# Antibody Fv changes against a DUF3024 protein

The binder covers a patch of helix, strand and loop on a DUF3024 domain-containing protein from Actinomadura. Aromatic and aliphatic side chains share this surface with charged ones, many of them acidic.

Target sequence: MGQTSLIRYRVRRAVQHRYLEWRALRNRDIVMAHLDALVPPLERRGWRCVKTYEPDVVPVRVPLLRIYGADIAMTLCVLAVPYGLWSYYEAARGRDAWFCPCGDAEWAAETVDEFLRERSSTR

Starting Fv: VH: EVQLVQSGAEVKKPGASVKVSCKASGYSSTGSFMHWVRQAPGQGLEWIGGIIFGNGITIYRRKFQGRVTMTADTSTSTVYMELSSLRSEDTAVYYCARQRRTSLAYWGQGTLVTVSS VL: DVQVTQSPSSLSASVGDRVTITCRSSQSDYYSSPYYRLSWYLHKPGKAPQLLIYEGSRRASGVPDRFSGSGSGTDFTLTISSLQPEDFATYYCMQFNFYSPTFGQGTKVEIK

Predicted structure:
């Protein structure tokens, strides 16, 4: 892959990601509802949740749900996906990763719980 | 442990329809993306489509659009796949599978559908 | 859009051999590395497919240590370190693009 092709790929990916963030900001009610729904089942499983939905400074960012355990943390956001659907994404600095579908908060919380325990378990 | 139990084998004539069921048990979560995958004789695994229990949204592979209907009954934890206008090339074993993150972690036992004259 | 290509289509090996199956994704994703959306399955005639490896390299519960997954970018490998008689099966890789799984064409492993 030539240098021009790599640059074009990077620009295309960045534009697509910014578009998804813009869609999330235009649909804040839906996005926040999906994050809110995740909190009770996560707390029942022993995770502490912190909502960062209304940023105090500019630029405005997508709503975030920060999830904490004793020795691990994870941050989720909600972005649009094809077919008119929404999904939880891991909002890691420098990359975003699709994690699991929205729509069933209990199942999503179980998925988060398993993921976090797999990475922080005392073996 | 999640168990997926499918309905029994079916023999159908061309032009008919078949409806296969997949009941989830052993795990109480109703929220999953349930998929249908088939394997025709001598062929690989082929995704047909899926359904989300939480909102009933379906996604079908384009090849099957117009012939397949997927439904869910959350009260019984059962999903159904109906395939219409059957052809001989639809002869296959049909599997349901439950998605977990980015994998199909749980599979039904399969349902053989035979389409013959 | 996403194409997933397995190699080889079939192979014959003896018990105890090291077997390597490769899987290549045609597309870098828009959202995440294909590696974390890639999984491997074992399928025997008359049985349901069985998840072996998920998220590129994580072994599913109950799967023997001889199975391992690795890879980077768009190239992924399933390795069976010492082939056993029960490993005679067809192996598939699969990559999710959101809700749309795409299977490789399969690799049939035959025991000599």

H: and L: mark the binder's heavy and light chains, and target residues have no prefix. Numbering is sequential along each chain. All structures and binding effects are computed and would need experiments to confirm them. Each variant is made from, and compared with, the template, meaning the best design so far.

## H:R98L

H:R98 in CDR-H3 only grazes W107 and E110. In the prediction, leucine here appears neutral, and the template stays as it is. Leucine still brushes W107, and H:T30 gains hydrogen bonds to D104. The arginine probably contributes little in this pose.

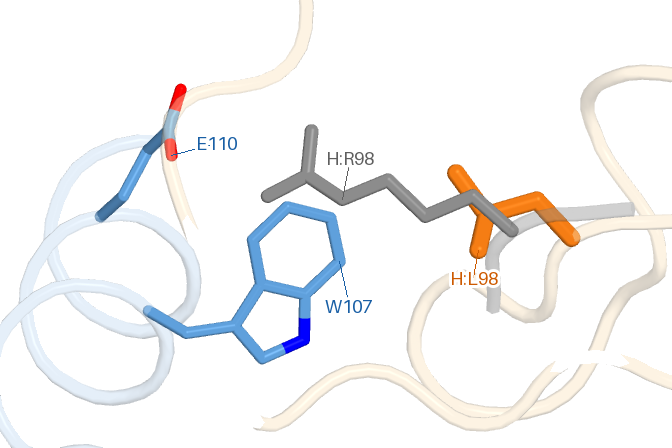
H:R98L beside W107 and E110, with the old side chain gray, the new one orange and target residues blue. The close-ups each come from a single predicted structure, whose polar contacts are dashed; a bond that most other predictions lack is treated as absent in the text.

## H:I59D

H:I59 in CDR-H2 rests against Y83 and L85. The computed verdict on aspartate is a loss. The variant cannot be placed reliably on the target, but a short, charged side chain is plausibly a poor partner for two largely nonpolar ones.

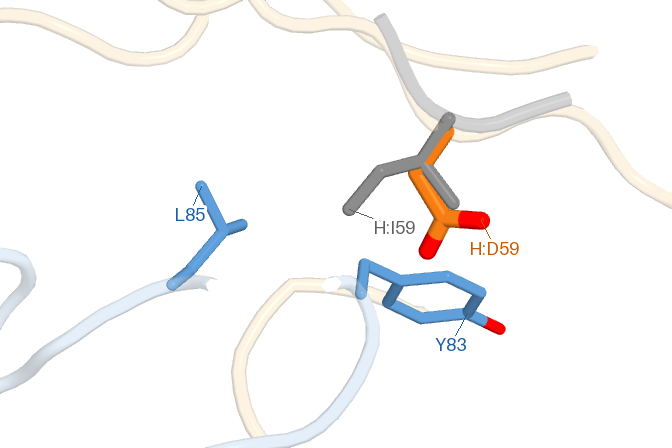
H:I59D near Y83 and L85, with the variant laid onto the earlier design's pose.

## H:R100K

H:R100 in CDR-H3 forms a salt bridge with E114. With lysine, predicted binding comes out stronger, and this variant becomes the template. Lysine keeps the bridge, while H:R101 loses its bridge to E118 and L:Y99 its hydrogen bond to S87. The contacts do not explain the gain.

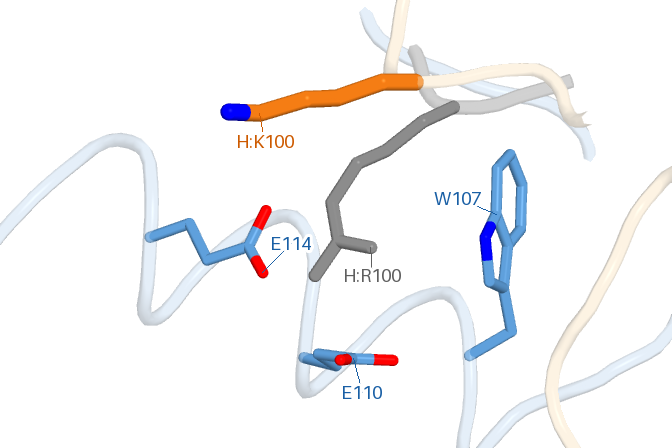
H:R100K with W107, E110 and E114.

## L:S100G

L:S100 in CDR-L3 makes glancing contact with Y83. With glycine in place, the binder is predicted to fall far short of the template. No dependable pose emerges. Since the serine touches so little, one possibility is that glycine loosens the loop that presents L:F98 and L:Y99 to the target.

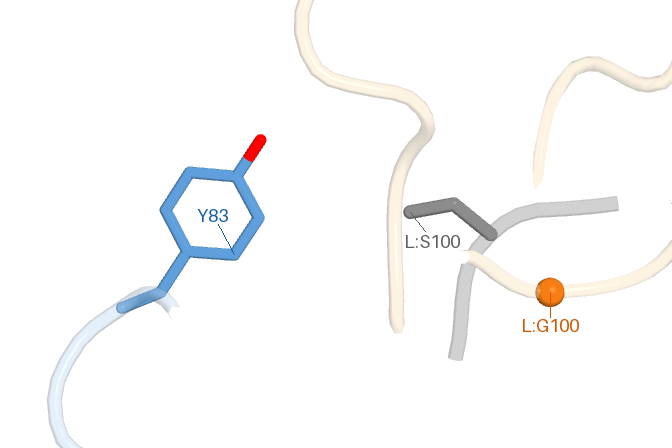
L:S100G beside Y83.

## L:R37I

L:R37 in CDR-L1 lies against W98. Isoleucine appears to compromise binding in the model. It makes no lasting target contact, and although L:Y30 gains packing on R13, H:N55 leaves G103 and H:R101 leaves F99. Arginine's length and affinity for aromatic rings may suit W98 better than a short, branched side chain does.

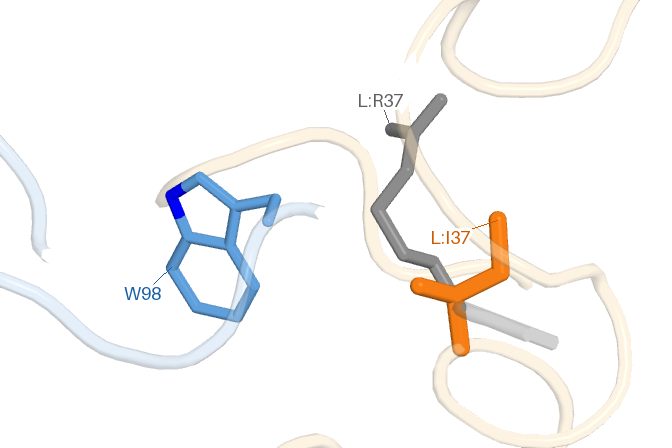
L:R37I beside W98.

## H:R101L

H:R101 in CDR-H3 sits against F99, T111 and F115. Leucine registers as a predicted loss. It keeps F99 and T111 but misses F115, and elsewhere the salt bridge from H:R98 to E110 disappears. Nonpolar character alone seems insufficient here, and arginine's reach or charge probably matters.

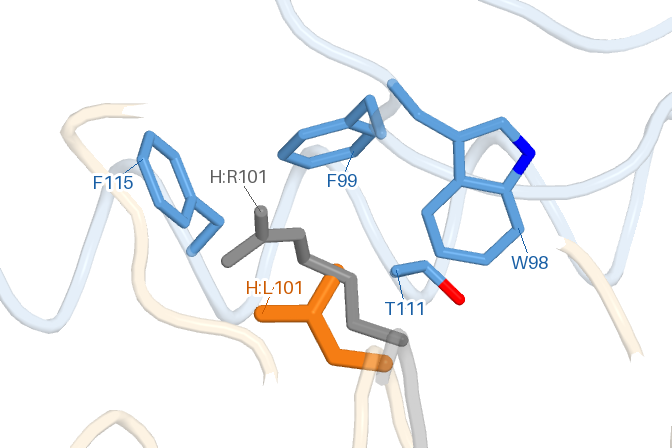
H:R101L among W98, F99, T111 and F115.

## L:E55L

L:E55 in CDR-L2 pairs with R119 in a salt bridge. With leucine, modelled binding comes out weaker than for the template. The new side chain finds no stable partner, and CDR-H2 loses contacts with G103 and D104, though others form nearby. Removing a negative charge near R119 may account for part of the cost.

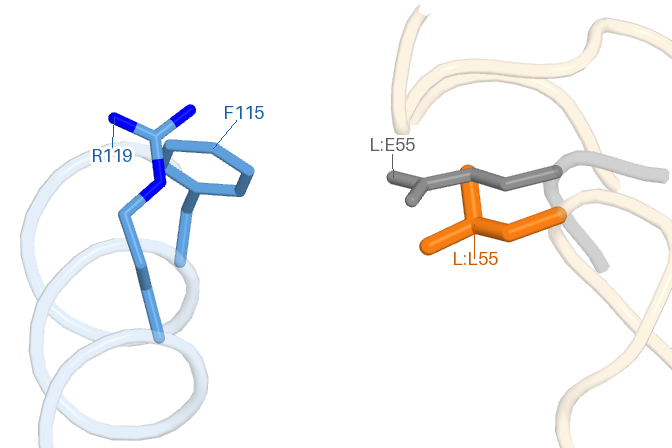
L:E55L with F115 and R119.

## H:N55D

H:N55 in CDR-H2 leans on G103 and hydrogen bonds to its backbone. With aspartate in place, the binder is expected to match the template, and the change is not kept. The packing survives and the hydrogen bond goes. H:R101 regains its salt bridge to E118, which may offset that loss.

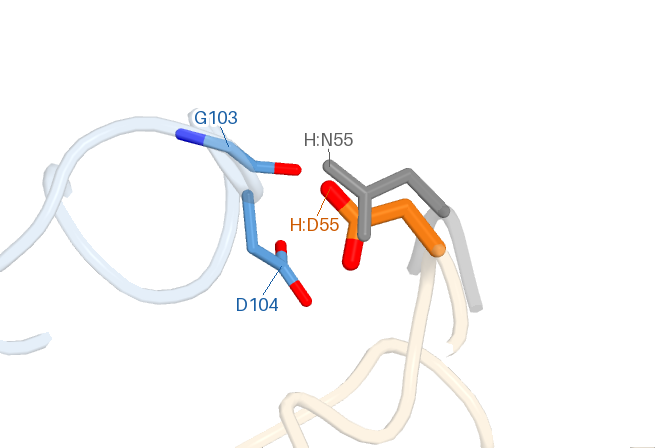
H:N55D with G103 and D104.

## L:F98H

L:F98 in CDR-L3 nestles against V81, P82 and W98. By the calculation, histidine appears to weaken binding. It retains V81 and W98 and adds a hydrogen bond to Y89, but gives up P82. This nonpolar cluster seems to favor the larger, more hydrophobic ring over an extra polar contact.

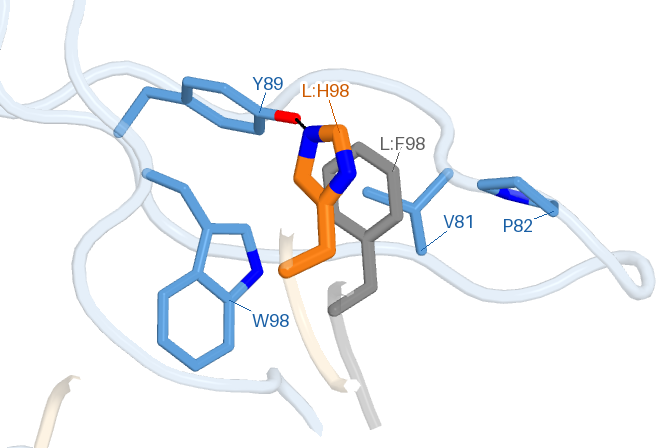
L:F98H among V81, P82, Y89 and W98.

## H:R101S

This change puts serine in place of the CDR-H3 arginine that touches F99, T111 and F115. The computed verdict is a large loss. The pose is too uncertain to read contacts from. Taken with the leucine variant, the result suggests that both replacements miss arginine's reach or charge, and that serine also forfeits the packing leucine retains.

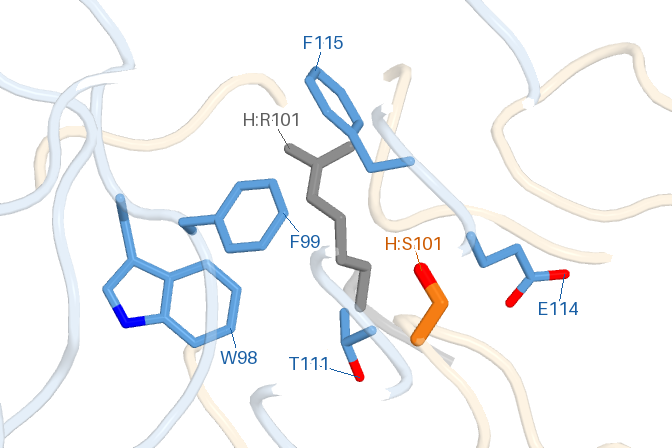
H:R101S with W98, F99, T111, E114 and F115.

## H:I57E

H:I57 in CDR-H2 contacts L85. With glutamate, predicted binding comes out stronger, and the template is now H:I57E + H:R100K. Glutamate still meets L85, perhaps through its methylene groups with the charge left in solvent, and H:I52 gains packing on G103. However, H:K100 loses its bridge to E114, and hydrogen bonds from H:N55 to G103 and from L:Y54 to E118 vanish. The contacts offer no clear reason for the improvement.

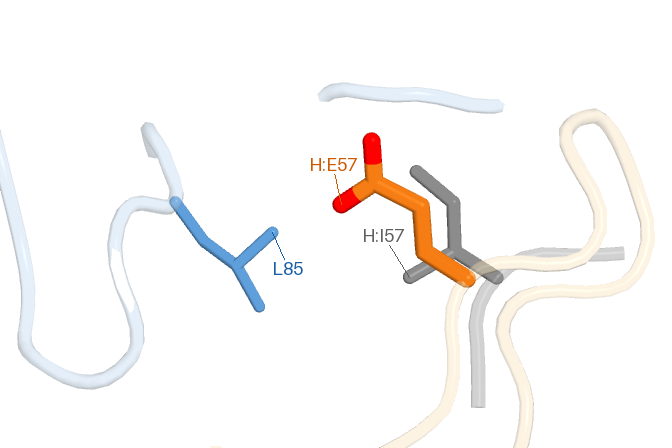
H:I57E beside L85.

## L:E55W

In the current template, L:E55 of CDR-L2 has no persistent target contact. With tryptophan in place, the modelled binder underperforms the template. The ring settles against F115 and E118, and H:K100 recovers its bridge to E114, so the loss comes despite added contacts. Both hydrophobic replacements fare worse than glutamate, which hints that this charged neighborhood prefers an acidic or polar residue even without a direct bridge.

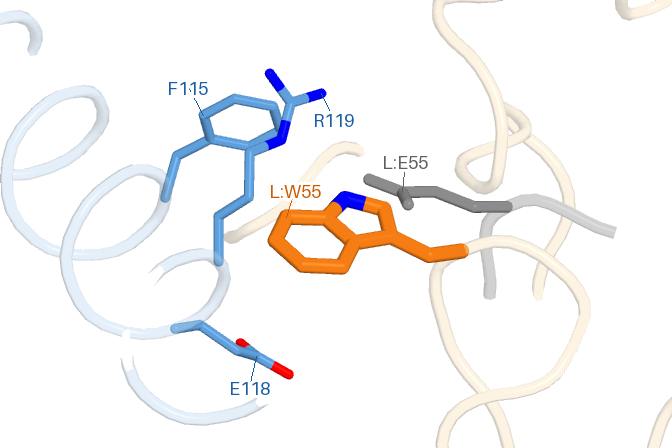
L:E55W with F115, E118 and R119.

## L:Y35N

L:Y35 in CDR-L1 rests on F115. Asparagine appears neutral in the prediction and is not carried forward. Contact with F115 is lost, while the bridge from H:K100 to E114 returns. Either the aromatic contact is worth little or the bridge compensates for it.

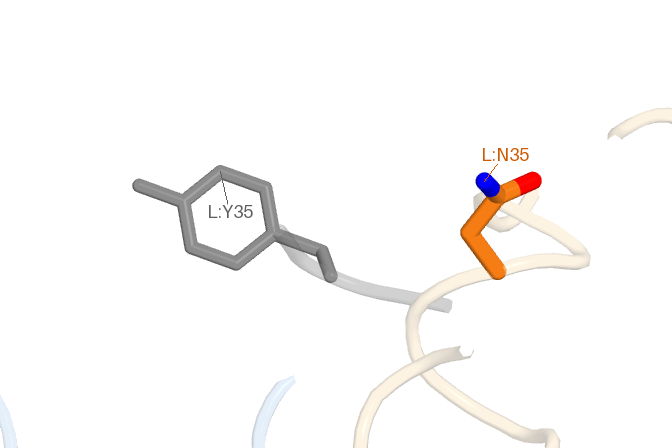
L:Y35N, with the old binder laid onto the new pose and no target residue close enough to draw.

## H:S32G

H:S32 in CDR-H1 lies against W107. Glycine registers as a predicted gain and joins the template. It only skims D104 and W107, but neighboring H:F33 now packs against W107, and L:Y99 gains a hydrogen bond to the backbone of P82. Removing the side chain may give the two aromatic residues room to meet.

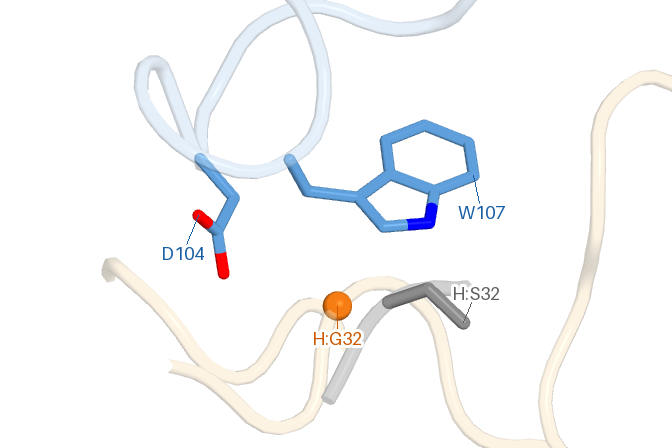
H:S32G with D104 and W107.

## L:Y31L

L:Y31 in CDR-L1 lightly brushes R13, R95, D96 and W98. With leucine, computed binding comes out about equal, so the template stands. Leucine keeps only a faint touch on R13, L:Y30 picks up Y9, and L:Y99 trades its hydrogen bond to P82 for others to W86 and S87. The tyrosine's marginal contacts seem dispensable.

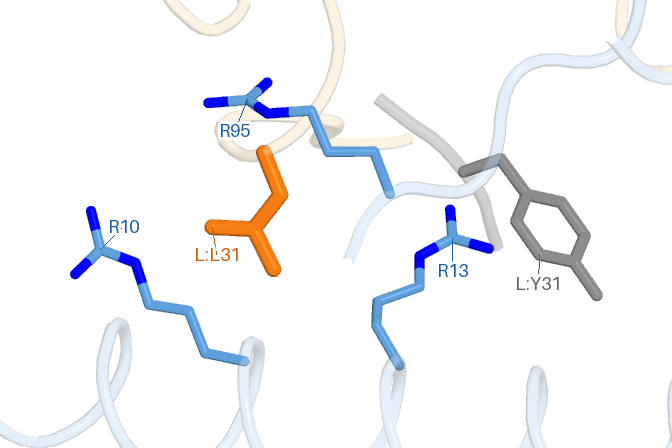
L:Y31L near R10, R13 and R95, with the old binder laid onto the new pose.

## H:S28K

H:S28 in CDR-H1 has no regular partner on the target. With lysine in place, the binder is predicted to match the template, and the change is not adopted. Lysine reaches E110 and the backbone of H:S29 hydrogen bonds to the same residue, but H:F33 comes off W107. These shifts may cancel.

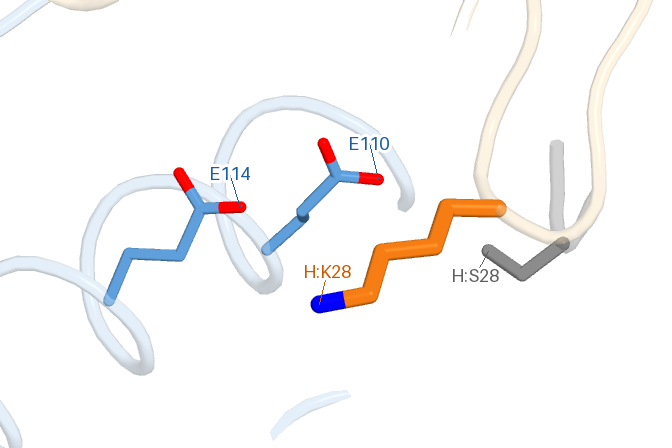
H:S28K with E110 and E114.

## H:S32G + H:I57E + H:R100K

The best design overall carries these three heavy-chain changes. It is predicted to bind far better than the starting Fv, with moderate confidence in the modelled interface.

Final Fv: VH: EVQLVQSGAEVKKPGASVKVSCKASGYSSTGGFMHWVRQAPGQGLEWIGGIIFGNGETIYRRKFQGRVTMTADTSTSTVYMELSSLRSEDTAVYYCARQKRTSLAYWGQGTLVTVSS VL: DVQVTQSPSSLSASVGDRVTITCRSSQSDYYSSPYYRLSWYLHKPGKAPQLLIYEGSRRASGVPDRFSGSGSGTDFTLTISSLQPEDFATYYCMQFNFYSPTFGQGTKVEIK

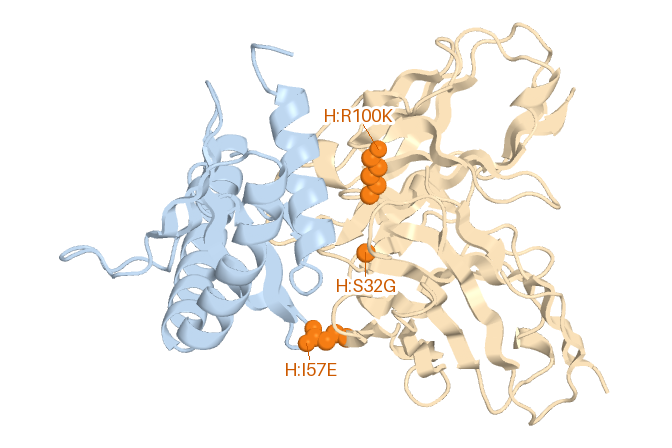
The whole final complex, with the target pale blue, the binder pale orange and side chains that differ from the start as orange spheres.

## What this target wants from a binder

The predictions favor hydrophobic side chains over V81, P82, Y83, L85 and W98. L:F98, L:Y99 and H:I59 cover much of this area, with H:T102 also against W98. Beside it, L:R37 does better than isoleucine, and H:E57 shows that a long acidic side chain can serve next to L85.

Along the acidic helix, the models favor long basic side chains. In the final complex H:R101 lies across T111 and F115 and bridges to E118, as does L:R58. H:R98 pairs with E110, though leucine is tolerated there in the starting design. H:K100 is preferred to arginine despite having no steady contact in the final pose.

Around G103, D104 and W107, the predicted fit involves backbone hydrogen bonds from H:G54, H:N55 and H:Q99, and favors the small H:G32 beside the aromatic H:F33.

The predictions argue against shortening H:R101, putting aspartate at H:I59 or histidine at L:F98, and making L:E55 hydrophobic. They also argue strongly against glycine at L:S100, even though that serine hardly meets the target.